Client: My target is MutT, a NUDIX-family 8-oxo-dGTP pyrophosphatase from Bosea sp. OK403: MILANETEMPEKVCPVVYRKVDGIPHLLAFQHPSGDYQFVKGTIQEGECHSTAALRELREESGLHPTQAARYLGQSQIGAPPLQWHFYAFLACHAPEQWKHRTEDDCGHTFSFFWHPLVRDLDHQWHLIFHEALQVIRRTL

The starting design is a 77-residue minibinder: MSRRLRAEIAERLRRFLREAEAAGRDEERIDELQEELYDEINRLLAGGSGVTSEDIREVREAIQRAMLEAERRAAQR

Predicted starting complex, target first:
Amino acid sequence: MILANETEMPEKVCPVVYRKVDGIPHLLAFQHPSGDYQFVKGTIQEGECHSTAALRELREESGLHPTQAARYLGQSQIGAPPLQWHFYAFLACHAPEQWKHRTEDDCGHTFSFFWHPLVRDLDHQWHLIFHEALQVIRRTL
Amino acid sequence: MSRRLRAEIAERLRRFLREAEAAGRDEERIDELQEELYDEINRLLAGGSGVTSEDIREVREAIQRAMLEAERRAAQR
Repeated sequence: MILANETEMPEKVCPVVYRKVDGIPHLLAFQHPSGDYQFVKGTIQEGECHSTAALRELREESGLHPTQAARYLGQSQIGAPPLQWHFYAFLACHAPEQWKHRTEDDCGHTFSFFWHPLVRDLDHQWHLIFHEALQVIRRTL
Repeated sequence: MSRRLRAEIAERLRRFLREAEAAGRDEERIDELQEELYDEINRLLAGGSGVTSEDIREVREAIQRAMLEAERRAAQR
């Protein structure tokens, strides 16, 4: 009876790290070893608080340890099948202009981090989910 | 984008509608078909030349329309 409505799909967090250059927001992005570009994102673990998941994914994928509280930007359906993504903004105070970070996943990947101007459209080599994510970020940041 | 790429994307979308109709109410299969559609179209775009921001927006809208149409056909049975 209590478990009859177990229809939950996995949900994602997107920790949006930004800084301003001459008043223009720039977003943290990275190049995957396969060559494609991405924003940080990850699956919320069962029972995990969403803001905790955002911090965890950011630390695991980028090595950043934000010193300021996250600002919730909102949620949106992304991808196919659509999954719920929750967006959190983190103002970067002391992040480098670029760096590399080795992840702890099964294969161990080294991601190369850089800053992407908010106003610059993504090209066709970014997966469509990140084109969708950028639209959410642009309207909420 | 090229006429050839546009035709390939259109054909892939039509195939999705046929496969989704054949899957009926099999939710697991529908989820698989949606994921396959998205992945294949993303691969087609990544391999294309002359793909503009407007092209990408049009393709994203076409994917959304195809998924909504599949839902509409299922609801009308």

How does it sit?

Consultant: Its second and third helices lie against the target's Gly79 to Pro81 loop and the stretch from Asp121 to Glu132. Binder Tyr38 spans both, Asn42 hydrogen-bonds to the backbone of target Leu128, and Ile56 rests against target His124 and His131. These structures and all effects on binding are computed, not measured.

Client: Compared with the starting design, does the Arg60 to Ile variant bind better?

Consultant: Yes, predicted binding improves greatly. On the binder's third helix, arginine only grazes target Leu128, His131, Glu132 and Gln135, whereas isoleucine settles against Leu128 and Glu132. A compact hydrophobic group probably suits that leucine better than a long, charged one. This variant becomes the current lead.

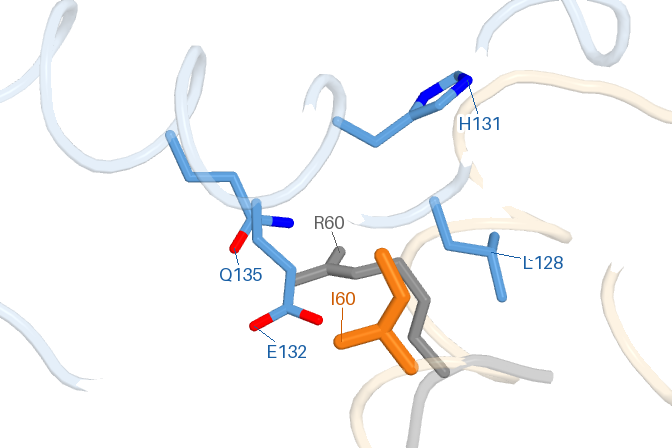
Arg60 to Ile, with the old side chain gray, the new one orange, and target Leu128, His131, Glu132 and Gln135 blue. The close-ups each come from a single predicted structure, whose polar contacts are dashed; the description keeps to bonds found in a majority of the models.

Client: Does Ala46 to Ile damage the interface?

Consultant: Yes, binding likely suffers badly, so alanine stays. Either residue on the second helix just brushes target His124. Binder Tyr38 gains a hydrogen bond to the backbone of target Ile129 while binder Gln34 loses contact with target Ala80, but that hardly explains so large a drop.

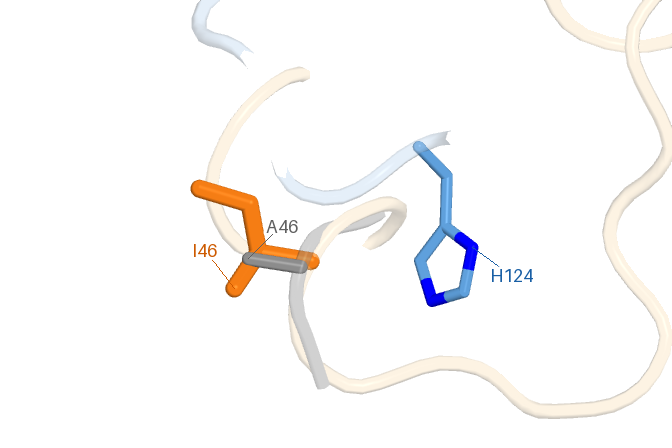
Ala46 to Ile beside target His124.

Client: Does Tyr38 to His improve affinity?

Consultant: No, predicted affinity drops sharply. Tyrosine reaches from the second helix to target Gly79, Ala80, His127, Leu128 and Ile129, and hydrogen-bonds to Glu132. The variant cannot be placed reliably, but the smaller, more polar histidine presumably fails to bridge those two patches.

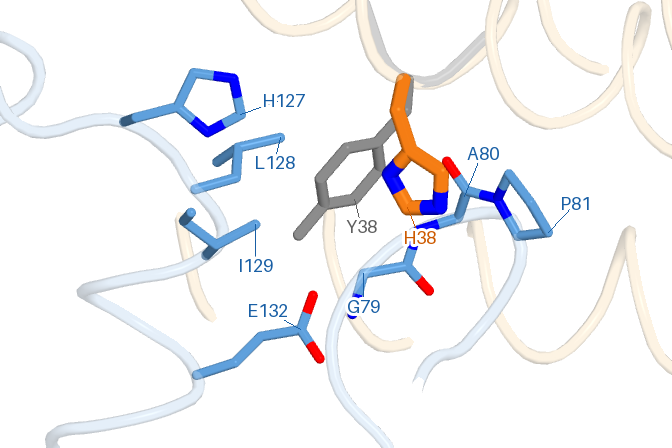
Tyr38 to His, laid onto the earlier pose, near target Gly79 to Pro81, His127 to Ile129, and Glu132.

Client: Say whether Ile56 to Ala raises binding.

Consultant: It doesn't; it lowers predicted binding greatly. Isoleucine on the third helix touches both target His124 and His131, while alanine reaches only His131. A lone methyl group seems too small to cover the surface between the rings.

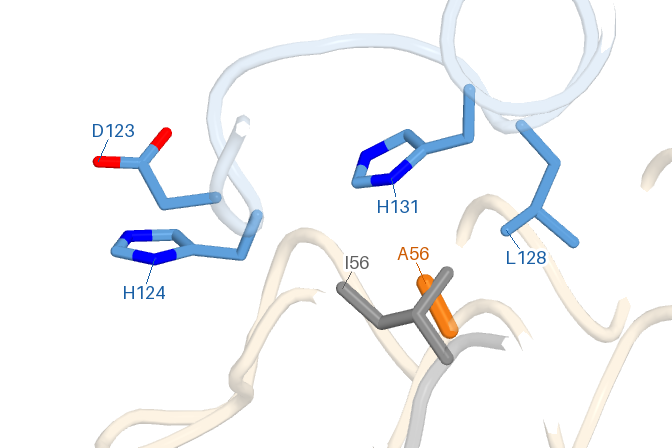
Ile56 to Ala with target Asp123, His124, Leu128 and His131.

Client: Does Leu45 to Phe sacrifice binding strength?

Consultant: No, modelled strength is preserved. Both side chains lean from the second helix onto target Leu128, and the larger ring finds no additional partner. With nothing gained, the current lead keeps leucine.

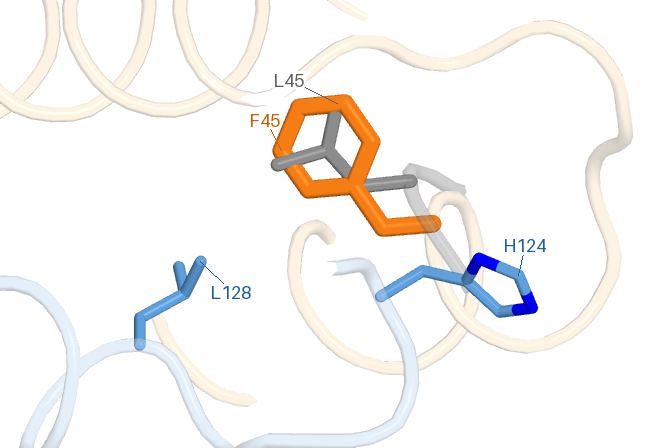
Leu45 to Phe next to target His124 and Leu128.

Client: Against the current lead, does Gln34 to Trp improve binding?

Consultant: No, predicted binding declines steeply. This second-helix glutamine lies against target Ala80 and Pro81. With tryptophan, the binder's placement is uncertain; the bulky indole may simply not fit beside that loop.

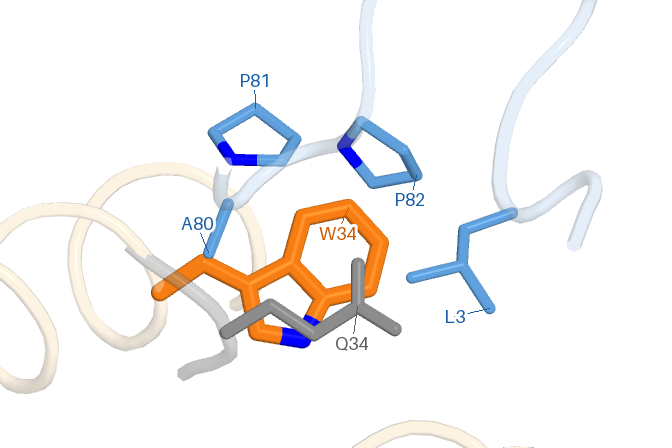
Gln34 to Trp with target Leu3, Ala80, Pro81 and Pro82.

Client: Does Gln34 to Ala harm the interface?

Consultant: No, it likely benefits binding, and the mutation joins Ile60 in the current lead. Alanine keeps glutamine's contacts with target Ala80 and Pro81, and binder Tyr38 gains a hydrogen bond to the backbone of target Ile129. A small, helix-favoring residue plausibly sits more comfortably against this nonpolar loop.

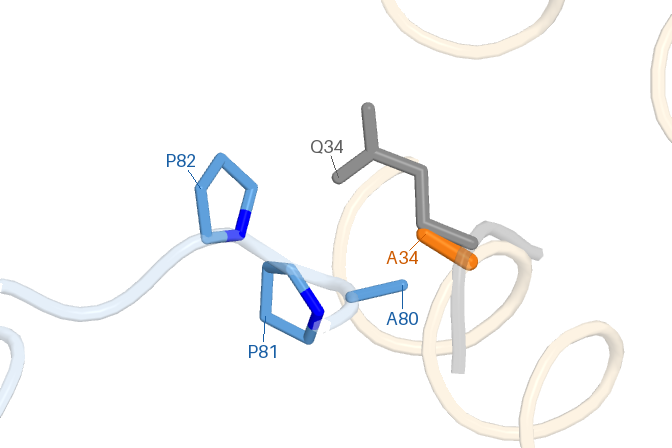
Gln34 to Ala facing target Ala80, Pro81 and Pro82.

Client: Is affinity improved by Glu35 to Ala?

Consultant: No, computed affinity is steady, and glutamate stays. Both residues merely skim target Ala80 and Pro81 from the second helix, which suggests that the charge contributes little here.

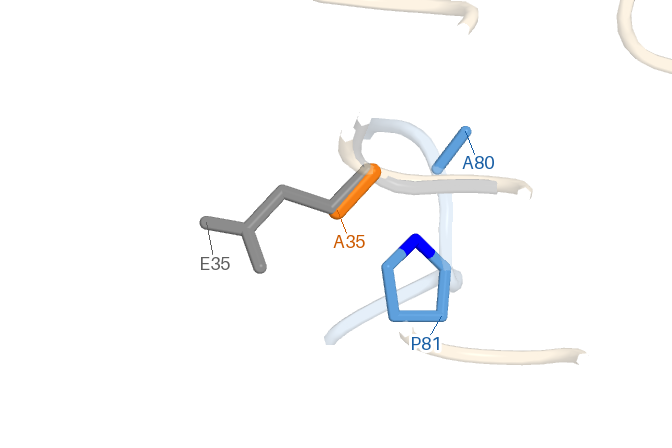
Glu35 to Ala near target Ala80 and Pro81.

Client: Tell me whether Asn42 to Tyr raises binding.

Consultant: It doesn't; predicted binding is far lower. Asparagine, on the second helix, contacts target His127 and Leu128 and hydrogen-bonds to the latter's backbone. Tyrosine adds contact with target Trp126 but forfeits that bond, and binder Val51 parts from target His124. Extra surface appears to be a poor exchange for a well-placed polar group.

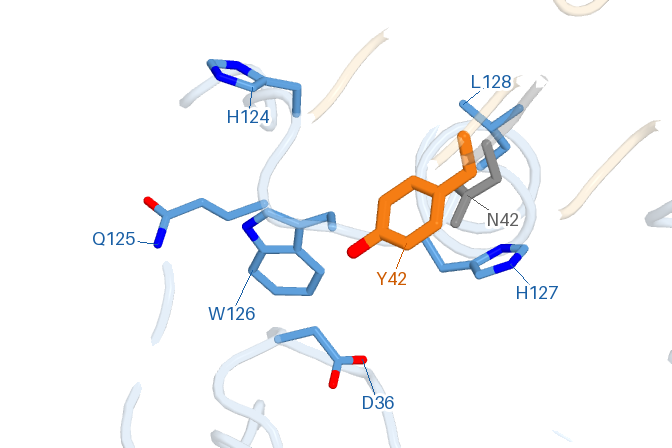
Asn42 to Tyr with target Asp36 and His124 through Leu128.

Client: Does Leu45 to Ile cost binding strength?

Consultant: No, strength is expected to hold, though the current lead is unchanged. Leucine's packing against target Leu128 gives way to glancing contact with it and His124, and binder Val51 and Ile56 both come away from that histidine. The interface apparently tolerates this loosening.

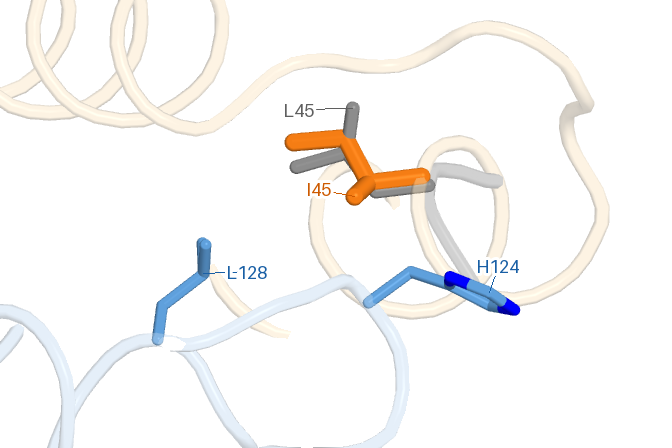
Leu45 to Ile beside target His124 and Leu128.

Client: Does the Ile60 to His variant bind better than the current lead?

Consultant: No, modelled binding declines severely. Isoleucine fits against target Leu128 and Glu132, while the variant has no dependable arrangement from which to read contacts. A flat, polar ring is probably a poor replacement for branched hydrocarbon here.

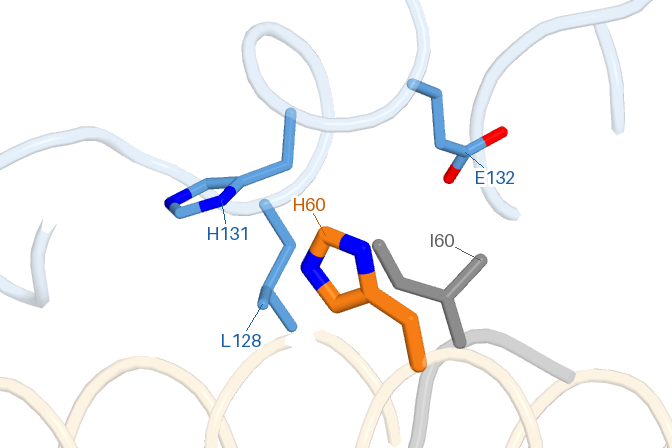
Ile60 to His with target Leu128, His131 and Glu132.

Client: Would Asn42 to Ser damage the interface?

Consultant: No, binding likely holds. Serine keeps the contact with target His127 and the backbone bond to Leu128, though it stops packing against that leucine. The binder also shifts: its Asp31 moves from target Pro81 to target Met9, its Ala34 leaves target Ala80, and its Tyr38 leaves target Gly79. New hydrogen bonds may compensate, from binder Tyr38 to the target's Ala80 backbone and from binder Asp39 to target His127. Asparagine is retained.

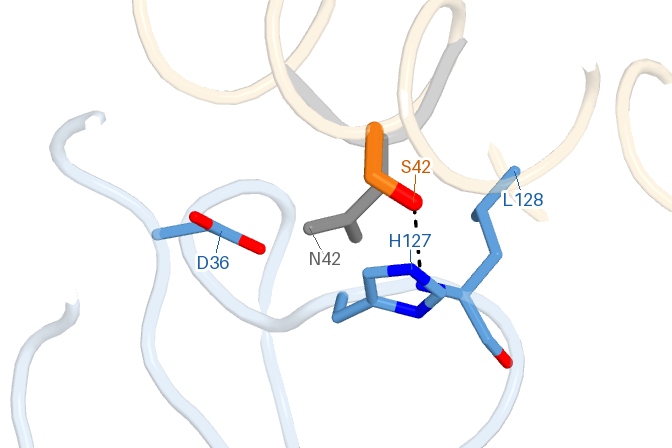
Asn42 to Ser, with the old binder laid onto the new pose, near target Asp36, His127 and Leu128.

Client: Does Asp39 to Glu increase affinity?

Consultant: Yes, predicted affinity improves. Aspartate on the second helix scarcely reaches target His127, whereas glutamate hydrogen-bonds to it. The extra methylene seems to bring the same acidic group within range. Glu39 joins Ala34 and Ile60 in the current lead.

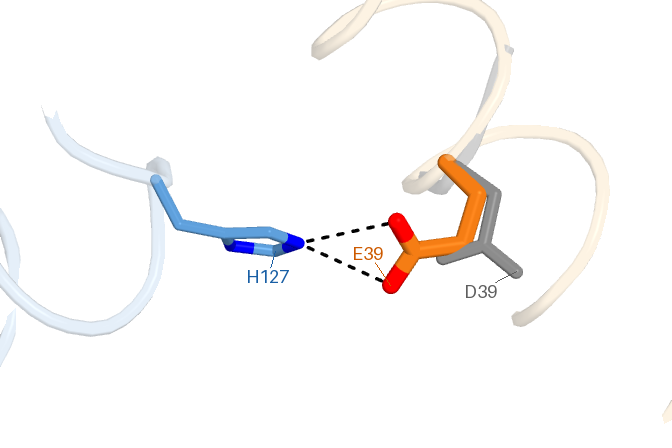
Asp39 to Glu beside target His127.

Client: Say whether Asn42 to Gln raises binding.

Consultant: It doesn't; it lowers computed binding. Glutamine preserves the contacts with target His127 and Leu128, including the backbone bond, but binder Leu45 loses a backbone hydrogen bond with target His124. Accommodating the longer side chain may nudge the next turn of the helix away.

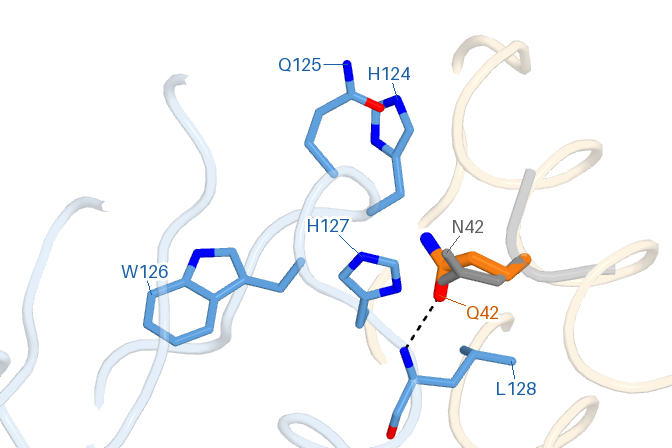
Asn42 to Gln alongside target His124 through Leu128.

Client: Does Ile60 to Lys sacrifice binding strength?

Consultant: Yes, a great deal of predicted strength is lost. Lysine still meets target Leu128 but loses contact with Glu132, despite their opposite charges. Binder Asn42 gains a hydrogen bond to target His127, yet binder Leu45 loses its bond with target His124, and binder Ser53 separates from target Asp121. The site appears to prefer hydrophobic packing to a positive charge.

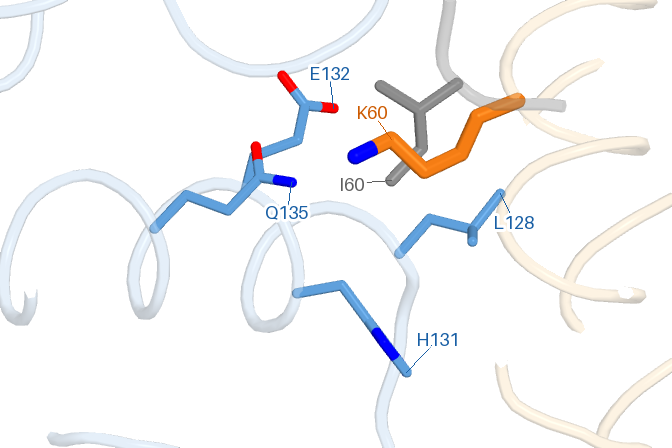
Ile60 to Lys among target Leu128, His131, Glu132 and Gln135.

Client: Relative to the current lead, does Leu45 to Val improve binding?

Consultant: No, predicted binding is on a par, so leucine remains. Valine gives up the packing with target Leu128 and the backbone bond with His124, which it only grazes. Binder Val51 and Ile56 also lose that histidine. Since binding is expected to survive this, lost His124 contacts alone probably don't explain the declines in other variants.

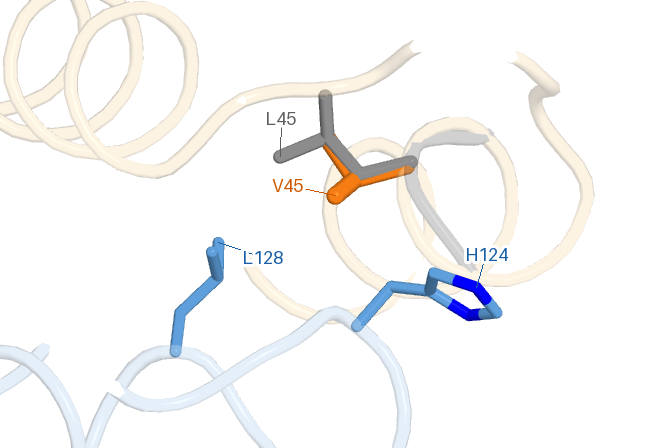
Leu45 to Val near target His124 and Leu128.

Client: Is the interface damaged by Asn42 to Phe?

Consultant: Yes, binding likely suffers heavily. The ring touches target Trp126, His127 and Leu128, but cannot make asparagine's hydrogen bond to the Leu128 backbone. Binder Tyr38 loses its bond to target Ile129, and binder Leu45 loses its hold on target His124 and Leu128. The bulk may be prying neighboring contacts apart.

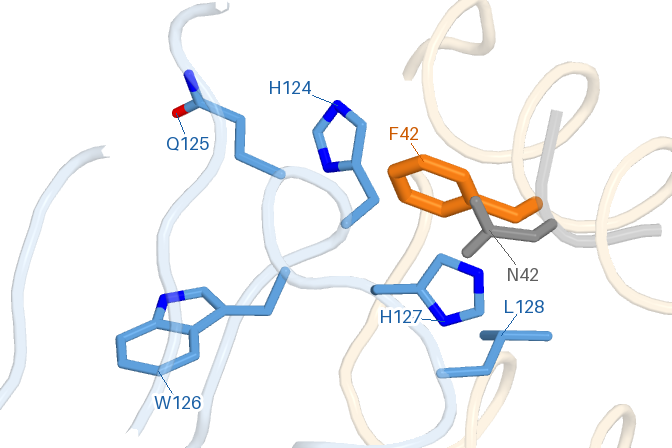
Asn42 to Phe with target His124 through Leu128.

Client: Does Asn42 to Trp improve affinity?

Consultant: No, modelled affinity falls a long way. Tryptophan contacts target Asp36, Trp126, His127 and Leu128, and hydrogen-bonds to the backbones of target His124 and Trp126. However, the bond to target Leu128 disappears, as do binder Tyr38's bond to target Ile129 and the links from binder Leu45 and Val51 to target His124. The new contacts seemingly cannot replace the original fit.

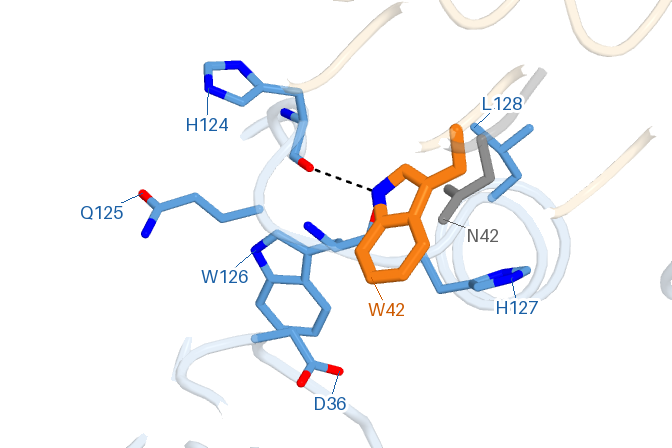
Asn42 to Trp amid target Asp36 and His124 through Leu128.

Client: Which design comes out best overall?

Consultant: The one combining Arg60 to Ile, Gln34 to Ala and Asp39 to Glu. It has a confidently modelled interface and is predicted to bind far better than the start. Its sequence is: MSRRLRAEIAERLRRFLREAEAAGRDEERIDELAEELYEEINRLLAGGSGVTSEDIREVIEAIQRAMLEAERRAAQR

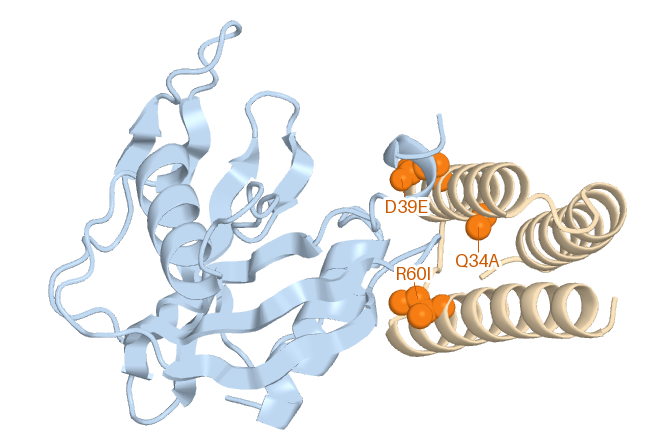
The final complex, with the target pale blue, the binder pale orange, and the changed side chains Ala34, Glu39 and Ile60 as orange spheres.

Client: What does this target want from a binder?

Consultant: The predictions favor close hydrophobic packing around target Leu128, supported by hydrogen bonds of the right reach. On the binder's third helix, that means isoleucine at 60 against target Leu128 and Glu132, and a substantial nonpolar side chain at 56 against target His124 and His131.

On the second helix, they favor tyrosine at 38 to bridge the two target patches, a small alanine at 34 beside the target's Ala80 loop, and glutamate at 39 to reach target His127. Position 42 does best with a short polar side chain, asparagine or serine, that bonds to the target's Leu128 backbone. Binder positions 35 and 45 are more forgiving: the first accepts alanine, and the second several hydrophobic shapes.

The predictions argue against arginine, lysine or histidine at 60, aromatic rings or glutamine at 42, tryptophan at 34, isoleucine at 46, histidine at 38 and alanine at 56. Across these variants, a side chain that fits its site appears to count for more than one that touches more of the target.